# Reading an Acidic Surface: Nanobody Loops on a DUF2004 Domain

The target is a DUF2004 domain-containing protein from Clostridium. The surface covered by the binder, a nanobody, is strongly acidic. One part is helical and includes Asp71, Asp75, Asp79, Glu83 and Glu86, with Tyr68, Thr72, Asn76 and Ile80 among them. The other part runs from Glu12, Asn13 and Glu14 to Tyr33, Asp34 and Asp36, then on to Val38 and Glu39. The structures and the effects described here are all computed from models; none has been measured in an experiment.

Target sequence: MNKSGIIKFLNENELSDIQEIEYKEGLVLRFFYDFDDVELDGAKAYSNEESDYEEESAEWYSEFFLPYLNDTAIDNVTDIVDELNEEFGVETQFISYDIDSSNYSYNEFVAVFFEGDKKIDIDDVMDELGL

Starting binder sequence: QVQLQESGGGLVQAGGSLRLSCAASGGTRRFRSMGWFRQAPGKEREFVAASIRRGGKTYYADSVRGRFTISRDNAKNTVYLEMNSLKPEDTAVYYCAANYRLSFLAASEAGYKFWGQGTQVTVSS

A model of the two together, with the target as the first chain:
């Protein structure tokens, strides 16, 4: 498995603070998707247009703004990872953490990368690492 | 700096066809969102079509659906617009637009960070 190539690819696709987490098998990485102004402005515009709630109310955040951002990050990470998998001949599973309304400028991810028929389940990885 | 360059514009008779191309230069990253907008004289620029790499999704303005086809060559970082059954109302400057990220605002100018200079399409009656 080309560990340095994988980390470089993720960094080139604007995923930040890429950190390896030691695990018995595969490559486990933690990284962040940092939202840009287009994405933040889009989430706000979507939330104001689709919601009857007052802008920046608790419900505005929890039902519209934060889910929009989380979906944005997941879609982009999925596409980045699909491209990575083809280029490096690996499989990937990942999870995202919930976004906090007090600190929504990024979304945190943990991913496991593995080769061949070795099935690694991200849920098992997270349980075993206590994450 | 990354530049988008349109080609394939020109003069065509109503009912005719044109194929627009837009190629990226000056960068190595692949665009995940690519699209076409157009601006007729005296009008605001409007959405035409987009190709968003998530699941091979394509989007079209109602006015061009069924007549225009967007496609892309990811290896060449290039997007195409095949325009068939052209009408005088299709006369406009056509702009290529792109973003390195998947755009949830596929039909909005705000979803795209990179823009071409435009190519003129004129459809005569």
């Amino acid at each position: 498995m080309n560990k340095s190539g994988i980390i470089k690819f993720l960094n080139e696709n604007e995923l930040s603070d890429i950190q390896e987490i030691e695990y018995k098998e595969g490559l486990v990485l933690r990284f962040f998707y940092d939202f840009d102004d287009v994405e933040l402005d889009g989430a706000k515009a979507y939330s104001n247009e689709e919601s009857d709630y007052e802008e920046e109310s608790a419900e505005w955040y929890s039902e519209f703004f934060l889910p929009y951002l989380n979906d944005t990050a997941i879609d982009n990470v999925t596409d980045i990872v699909d491209e990575l998998n083809e280029e490096f001949g690996v499989e990937t599973q990942f999870i995202s953490y919930d976004i906090d309304s007090s600190n929504y400028s990024y979304n945190e991810f943990v991913a496991v990368f593995f080769e061949g028929d070795k099935k690694i389940d991200i849920d098992d990885v997270m349980d075993e690492l206590g994450l | 700096q990354v530049q988008l360059q349109e080609s394939g514009g020109g003069l065509v008779q109503a009912g005719g066809s044109l194929r627009l191309s837009c190629a990226a230069s000056g960068g190595t990253r692949r665009f995940r969102s690519m699209g076409w907008f157009r601006q007729a004289p005296g009008k605001e620029r409007e959405f035409v079509a987009a190709s968003i790499r998530r699941g091979g999704k394509t989007y079209y303005a109602d006015s061009v659906r069924g007549r225009f086809t967007i496609s892309r060559d990811n290896a060449k970082n290039t997007v195409y617009l095949e325009m068939n059954s052209l009408k005088p109302e299709d006369t406009a400057v056509y702009y290529c637009a792109a973003n390195y990220r998947l755009s949830f605002l596929a039909a909005s100018e705000a979803g795209y960070k990179f823009w071409g200079q435009g190519t003129q399409v004129t459809v005569s009656s």

Residues are numbered straight along each chain, without an antibody numbering scheme. The starting binder is the first baseline. Each candidate is compared with the current baseline and replaces it only if it is predicted to be better.

## Arginines of the first and third loops

The first candidate carries arginine 32 to lysine, in the binder's first loop. Arg32 hydrogen-bonds to the target's Asn13, lies against Asp79 and Ile80, and forms salt bridges with Asp79 and Glu83. Adding this substitution should make binding much weaker, according to the prediction, so the baseline stands. The model offers no reliable placement for the variant, so its new contacts cannot be read. Lysine keeps the positive charge, but probably cannot replace arginine's broader charged group, which can serve several partners at once.

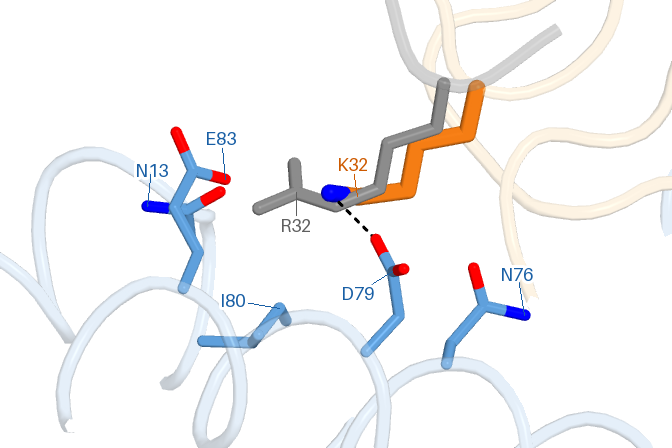
Arginine 32 to lysine, with the old side chain gray, the new one orange and target residues including Asn13, Asp79 and Glu83 blue. Only one of the repeated predictions is pictured each time, with dashes for its possible hydrogen bonds; only those that persist from model to model count as bonds in the text.

The next candidate takes arginine 101 to tyrosine, in the third loop. Arg101 forms salt bridges with Glu14, Asp36 and Glu39, hydrogen-bonds to Tyr33 and to the backbone of Asp34, and rests against Tyr33 and Glu39. Under this substitution, the interface is predicted to become far weaker, and the baseline is kept. No dependable pose emerges. A likely reason is that tyrosine is neutral and cannot form the three salt bridges.

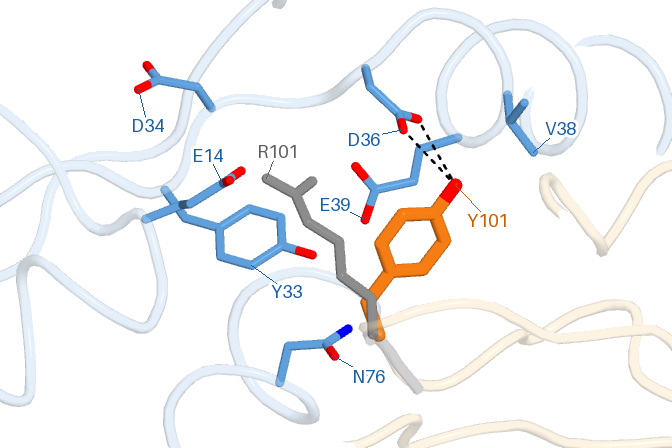
Arginine 101 to tyrosine, near the target's Glu14, Tyr33, Asp34, Asp36 and Glu39.

Arginine 29 to glycine follows, in the first loop. Arg29 sits against Glu14 and pairs with its charge. The predicted affinity of this variant, set against the baseline, comes out behind, so the substitution is dropped. Its modelled position is too uncertain to interpret, but glycine has no side chain with which to answer Glu14, which probably accounts for some of the loss.

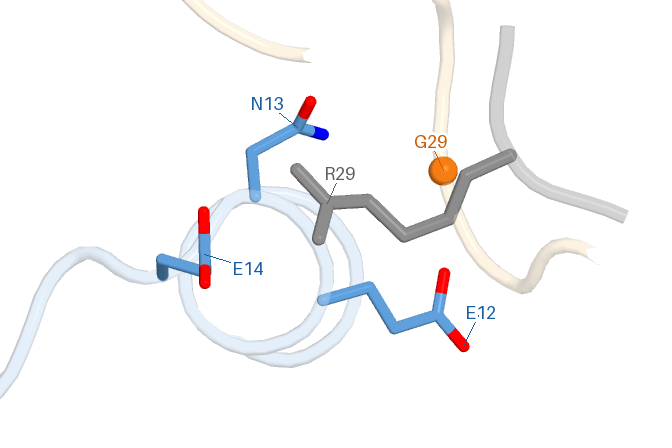
Arginine 29 to glycine, laid onto the earlier design's pose, near the target's Glu12, Asn13 and Glu14.

Another candidate pairs arginine 101 to glycine with leucine 102 to histidine. Arg101 has the contacts already described. Its neighbor Leu102 lies against Asp75 and Asn76, and its backbone hydrogen-bonds to Asn76. Honestly, the double mutant looks like a large step backward in the predictions, and the baseline holds. Neither new residue can be placed with confidence. Losing the charge at 101 may matter, but this pair cannot show how the blame divides.

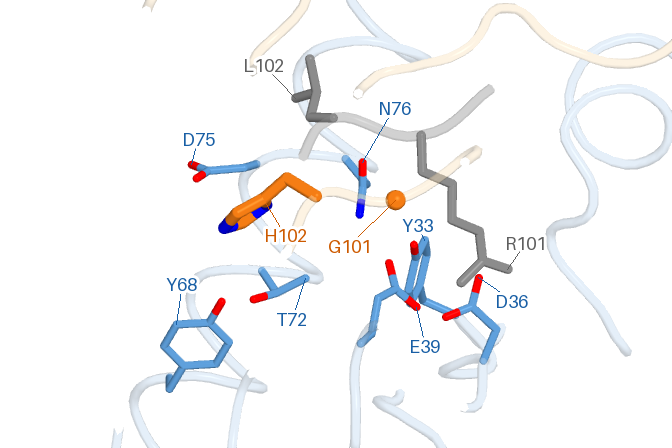
Arginine 101 to glycine and leucine 102 to histidine, near target residues including Tyr33, Asp36, Glu39, Asp75 and Asn76.

Position 32 returns with arginine 32 to glutamine, against the same contacts with Asn13, Asp79, Ile80 and Glu83. Adding it to the binder should make binding much weaker, the model predicts, and it is not carried forward. Again there is no trustworthy pose. Glutamine is polar but uncharged, so it cannot form salt bridges with Asp79 and Glu83, a plausible source of the loss.

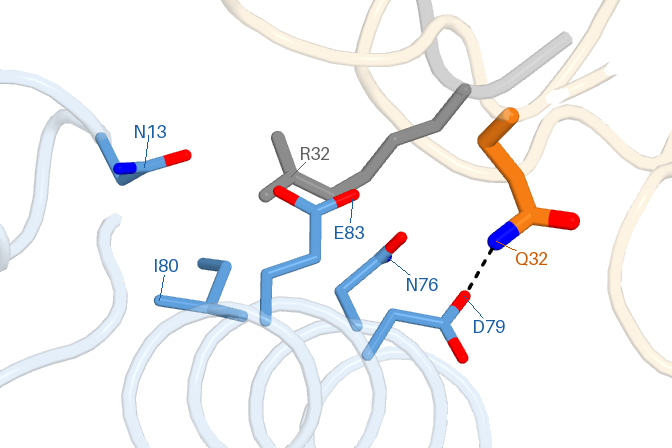
Arginine 32 to glutamine, near the target's Asn13, Asn76, Asp79, Ile80 and Glu83.

## The edge of the third loop and its neighbors

Lysine 113 to arginine is a change late in the third loop. Lys113 forms a salt bridge with Asp36 and touches Val38. Under this substitution, the interface is predicted to become neither stronger nor weaker, so the baseline keeps its lysine. Arg113 makes the same two contacts, which suggests that either positive side chain can serve Asp36 here.

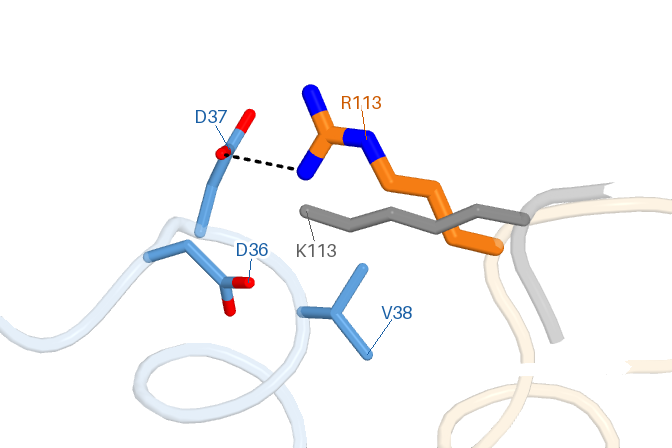
Lysine 113 to arginine, near the target's Asp36, Asp37 and Val38.

A second double candidate joins arginine 101 to histidine with leucine 105 to lysine. Arg101 still holds its acidic cluster, while Leu105 rests against the target's Gly42. The predicted affinity of the pair, set against the baseline, comes out far behind, and both substitutions are dropped. Their new contacts remain unresolved. Histidine is smaller than arginine and mostly neutral near physiological pH, so it may answer the acids poorly, though the part played by Lys105 cannot be separated.

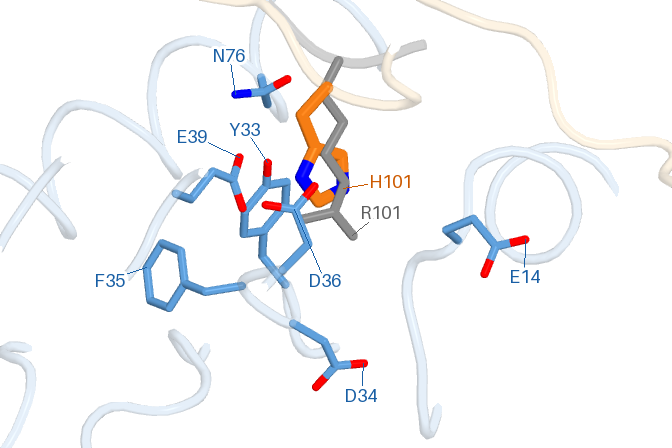
Arginine 101 to histidine, near target residues including Glu14, Tyr33, Asp34, Asp36 and Glu39.

Arginine 32 to glutamate reverses the charge at a position that faces Asp79 and Glu83 and also meets Asn13 and Ile80. Honestly, this mutant looks like a large step backward by prediction, leaving the baseline unchanged. The model cannot settle on a pose. Repulsion between the new negative charge and the target's acids is a reasonable explanation.

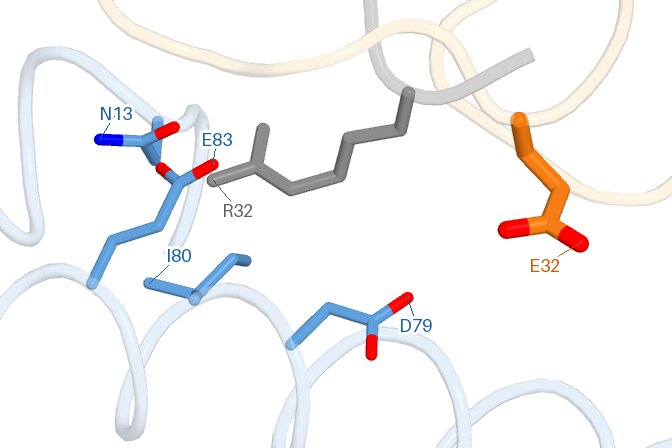
Arginine 32 to glutamate, near the target's Asn13, Asp79, Ile80 and Glu83.

## The third loop's center and the second loop

Serine 103 to tyrosine changes the middle of the third loop, where Ser103 has no lasting contact with the target. Adding this substitution should make binding much tighter, the model predicts, and it joins the baseline. Tyr103 now rests against Val38. Its aromatic ring probably offers the nonpolar surface that serine lacks, although this single contact is a thin explanation for so large a predicted gain.

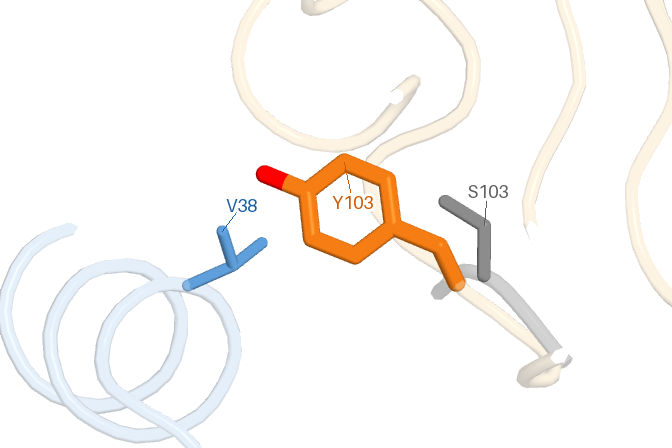
Serine 103 to tyrosine, near the target's Val38.

From that baseline, a candidate combines arginine 32 to tyrosine with arginine 53 to glycine. Arg32 keeps its contacts with Asn13, Asp79, Ile80 and Glu83. Arg53, in the second loop, lies against Asp79 and forms salt bridges with Asp79 and Glu83. Under the two substitutions, the interface is predicted to become far weaker, so neither is retained. No clear placement is available for either residue. The pair removes two positive charges facing the same acids, a likely handicap, but their shares cannot be told apart.

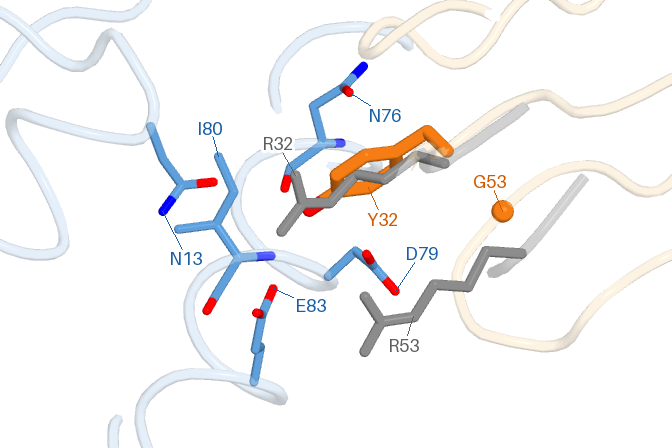
Arginine 32 to tyrosine and arginine 53 to glycine, laid onto the earlier design's pose, near the target's Asn13, Asp79, Ile80 and Glu83.

Another pair takes arginine 53 to serine and phenylalanine 104 to lysine. Arg53 has the acidic partners just named; Phe104, in the third loop, rests against Asp75. The predicted affinity of this variant, set against the baseline, comes out ahead, and both substitutions are carried forward. Ser53 hydrogen-bonds to Asp79, while Lys104 lies along Tyr68, Asp71 and Thr72. Elsewhere, Arg30 gains a salt bridge with Glu86, the backbone of Arg54 hydrogen-bonds to Asp79, and Leu102 reaches Asp79, while Arg101 loses its packing against Tyr33. A positive lysine plausibly suits this acidic helix, but the credit belongs to the pair.

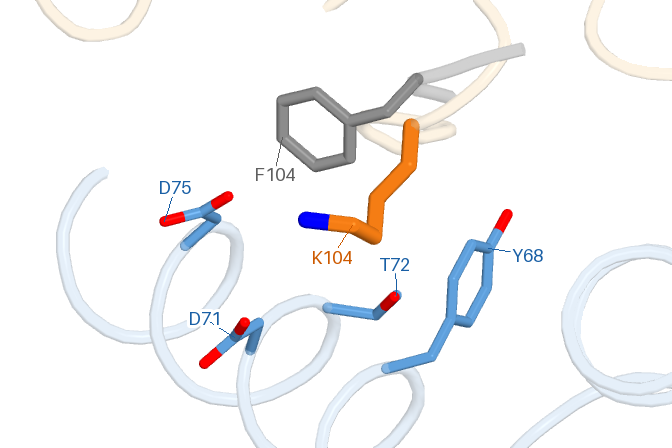
Phenylalanine 104 to lysine, near the target's Tyr68, Asp71, Thr72 and Asp75.

## Both ends of the contact surface

Arginine 29 to tyrosine revisits the first loop. In the current baseline, Arg29 hydrogen-bonds to the backbone of Glu12, lies against Glu14 and forms a salt bridge with it. Honestly, this mutant looks like a large step backward in the predictions, so Arg29 stays. Tyr29 keeps the hydrogen bond and settles against Glu12, but the contacts with Glu14 disappear. Arg30 also loses its salt bridge with Glu86, and Arg54 its packing against Asp75 and Thr78. The missing positive charge at 29 is a probable contributor.

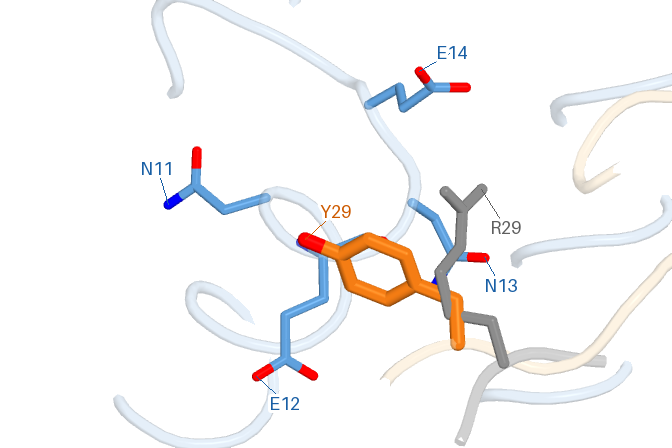
Arginine 29 to tyrosine, near the target's Asn11, Glu12, Asn13 and Glu14.

Leucine 102 to lysine places a charge in the third loop. Leu102 lies against Asp75, Asn76 and Asp79, with a backbone hydrogen bond to Asn76. Adding this substitution should make binding much weaker, the model predicts, and leucine is retained. Lys102 gains salt bridges with Asp75 and Asp79 and keeps the backbone bond, while Arg101 regains its contact with Tyr33. Yet Arg30 loses its salt bridges with Glu83 and Glu86, so the new charge pairs may come at the expense of existing ones.

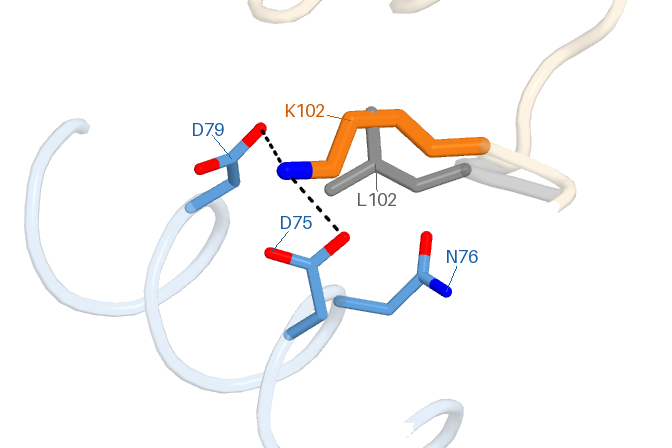
Leucine 102 to lysine, near the target's Asp75, Asn76 and Asp79.

Leucine 105 to alanine trims a side chain that, in this baseline, has no lasting contact with the target. Under this substitution, the interface is predicted to become neither stronger nor weaker, and the baseline keeps leucine. Ala105 makes no lasting contact either, which fits the unchanged prediction.

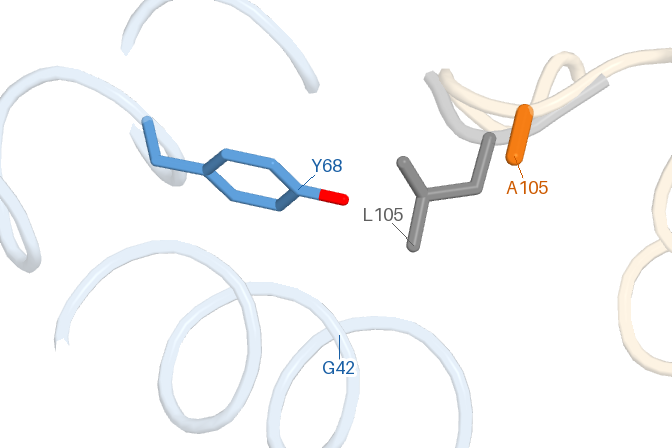
Leucine 105 to alanine, near the target's Gly42 and Tyr68.

Arginine 101 to glycine now appears alone. Arg101 still bridges to Glu14, Asp36 and Glu39 and hydrogen-bonds to Tyr33 and the backbone of Asp34. The predicted affinity of this variant, set against the baseline, comes out far behind, and the arginine remains. Its pose is unclear, but glycine removes the whole charged side chain. In this baseline, that change alone is enough for a large predicted loss.

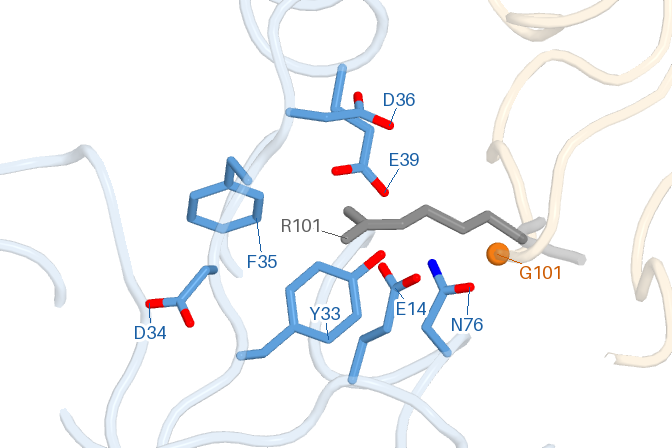
Arginine 101 to glycine, near target residues including Glu14, Tyr33, Asp34, Asp36 and Glu39.

Alanine 110 to leucine lies farther along the third loop, where Ala110 only grazes Val38. Honestly, this mutant looks like an improvement in the predictions, and Leu110 enters the baseline. Its own contact with Val38 remains just as marginal, while Arg101 regains packing against Tyr33. Leucine's larger nonpolar side chain may help indirectly, but the contacts do not really explain the gain.

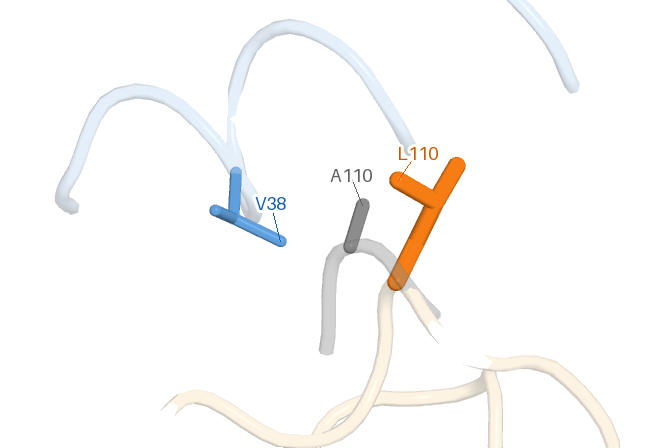
Alanine 110 to leucine, near the target's Val38.

Leucine 102 to glutamine tests the residue that lies against Asp75, Asn76 and Asp79. Adding it should make binding much weaker, by prediction, so leucine stays. Gln102 hydrogen-bonds to the backbone of Asp75 and keeps its own backbone bond to Asn76, but the packing is gone. Arg54 gains salt bridges with Asp79 and Glu86, while Arg30 loses Glu86 and Ser53 loses Asp79. Replacing a nonpolar side chain with a polar one probably costs more here than the new bonds return.

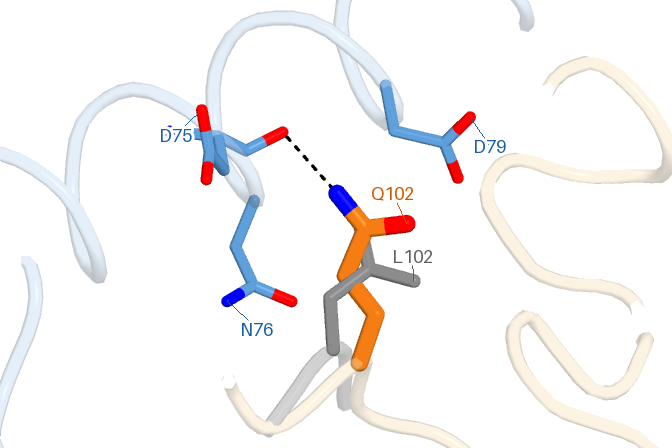
Leucine 102 to glutamine, near the target's Asp75, Asn76 and Asp79.

The overall best design therefore carries tyrosine 103, serine 53, lysine 104 and leucine 110, and is predicted to bind far better than the starting binder.

Final binder sequence: QVQLQESGGGLVQAGGSLRLSCAASGGTRRFRSMGWFRQAPGKEREFVAASISRGGKTYYADSVRGRFTISRDNAKNTVYLEMNSLKPEDTAVYYCAANYRLYKLAASELGYKFWGQGTQVTVSS

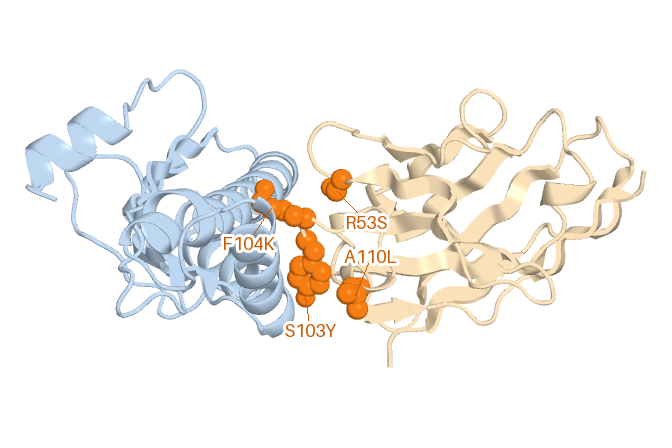
The whole final complex, with the target pale blue, the binder pale orange and the side chains that differ from the start shown as orange spheres.

## What this target wants from a binder

The predictions favor positive side chains set against the target's acids, with the type of side chain mattering as well as its charge. Arginine is favored at 32, where lysine, glutamine and glutamate each fare far worse, and at 101, where tyrosine or glycine alone does too. Arginine 29 also outperforms glycine and tyrosine. At 113, lysine and arginine appear interchangeable.

More charge is not always better. Position 102 favors leucine over lysine or glutamine, despite the new polar contacts those two make. Tyrosine at 103 is strongly favored over serine, and leucine at 110 over alanine, though the reason at 110 is unclear. Serine 53 and lysine 104 are favored as a pair, with their separate effects unknown. Position 105 tolerates a smaller nonpolar residue.

What the predictions advise against is removing the arginines at 29, 32 or 101, placing a negative charge at 32, or giving up leucine 102 for a polar side chain.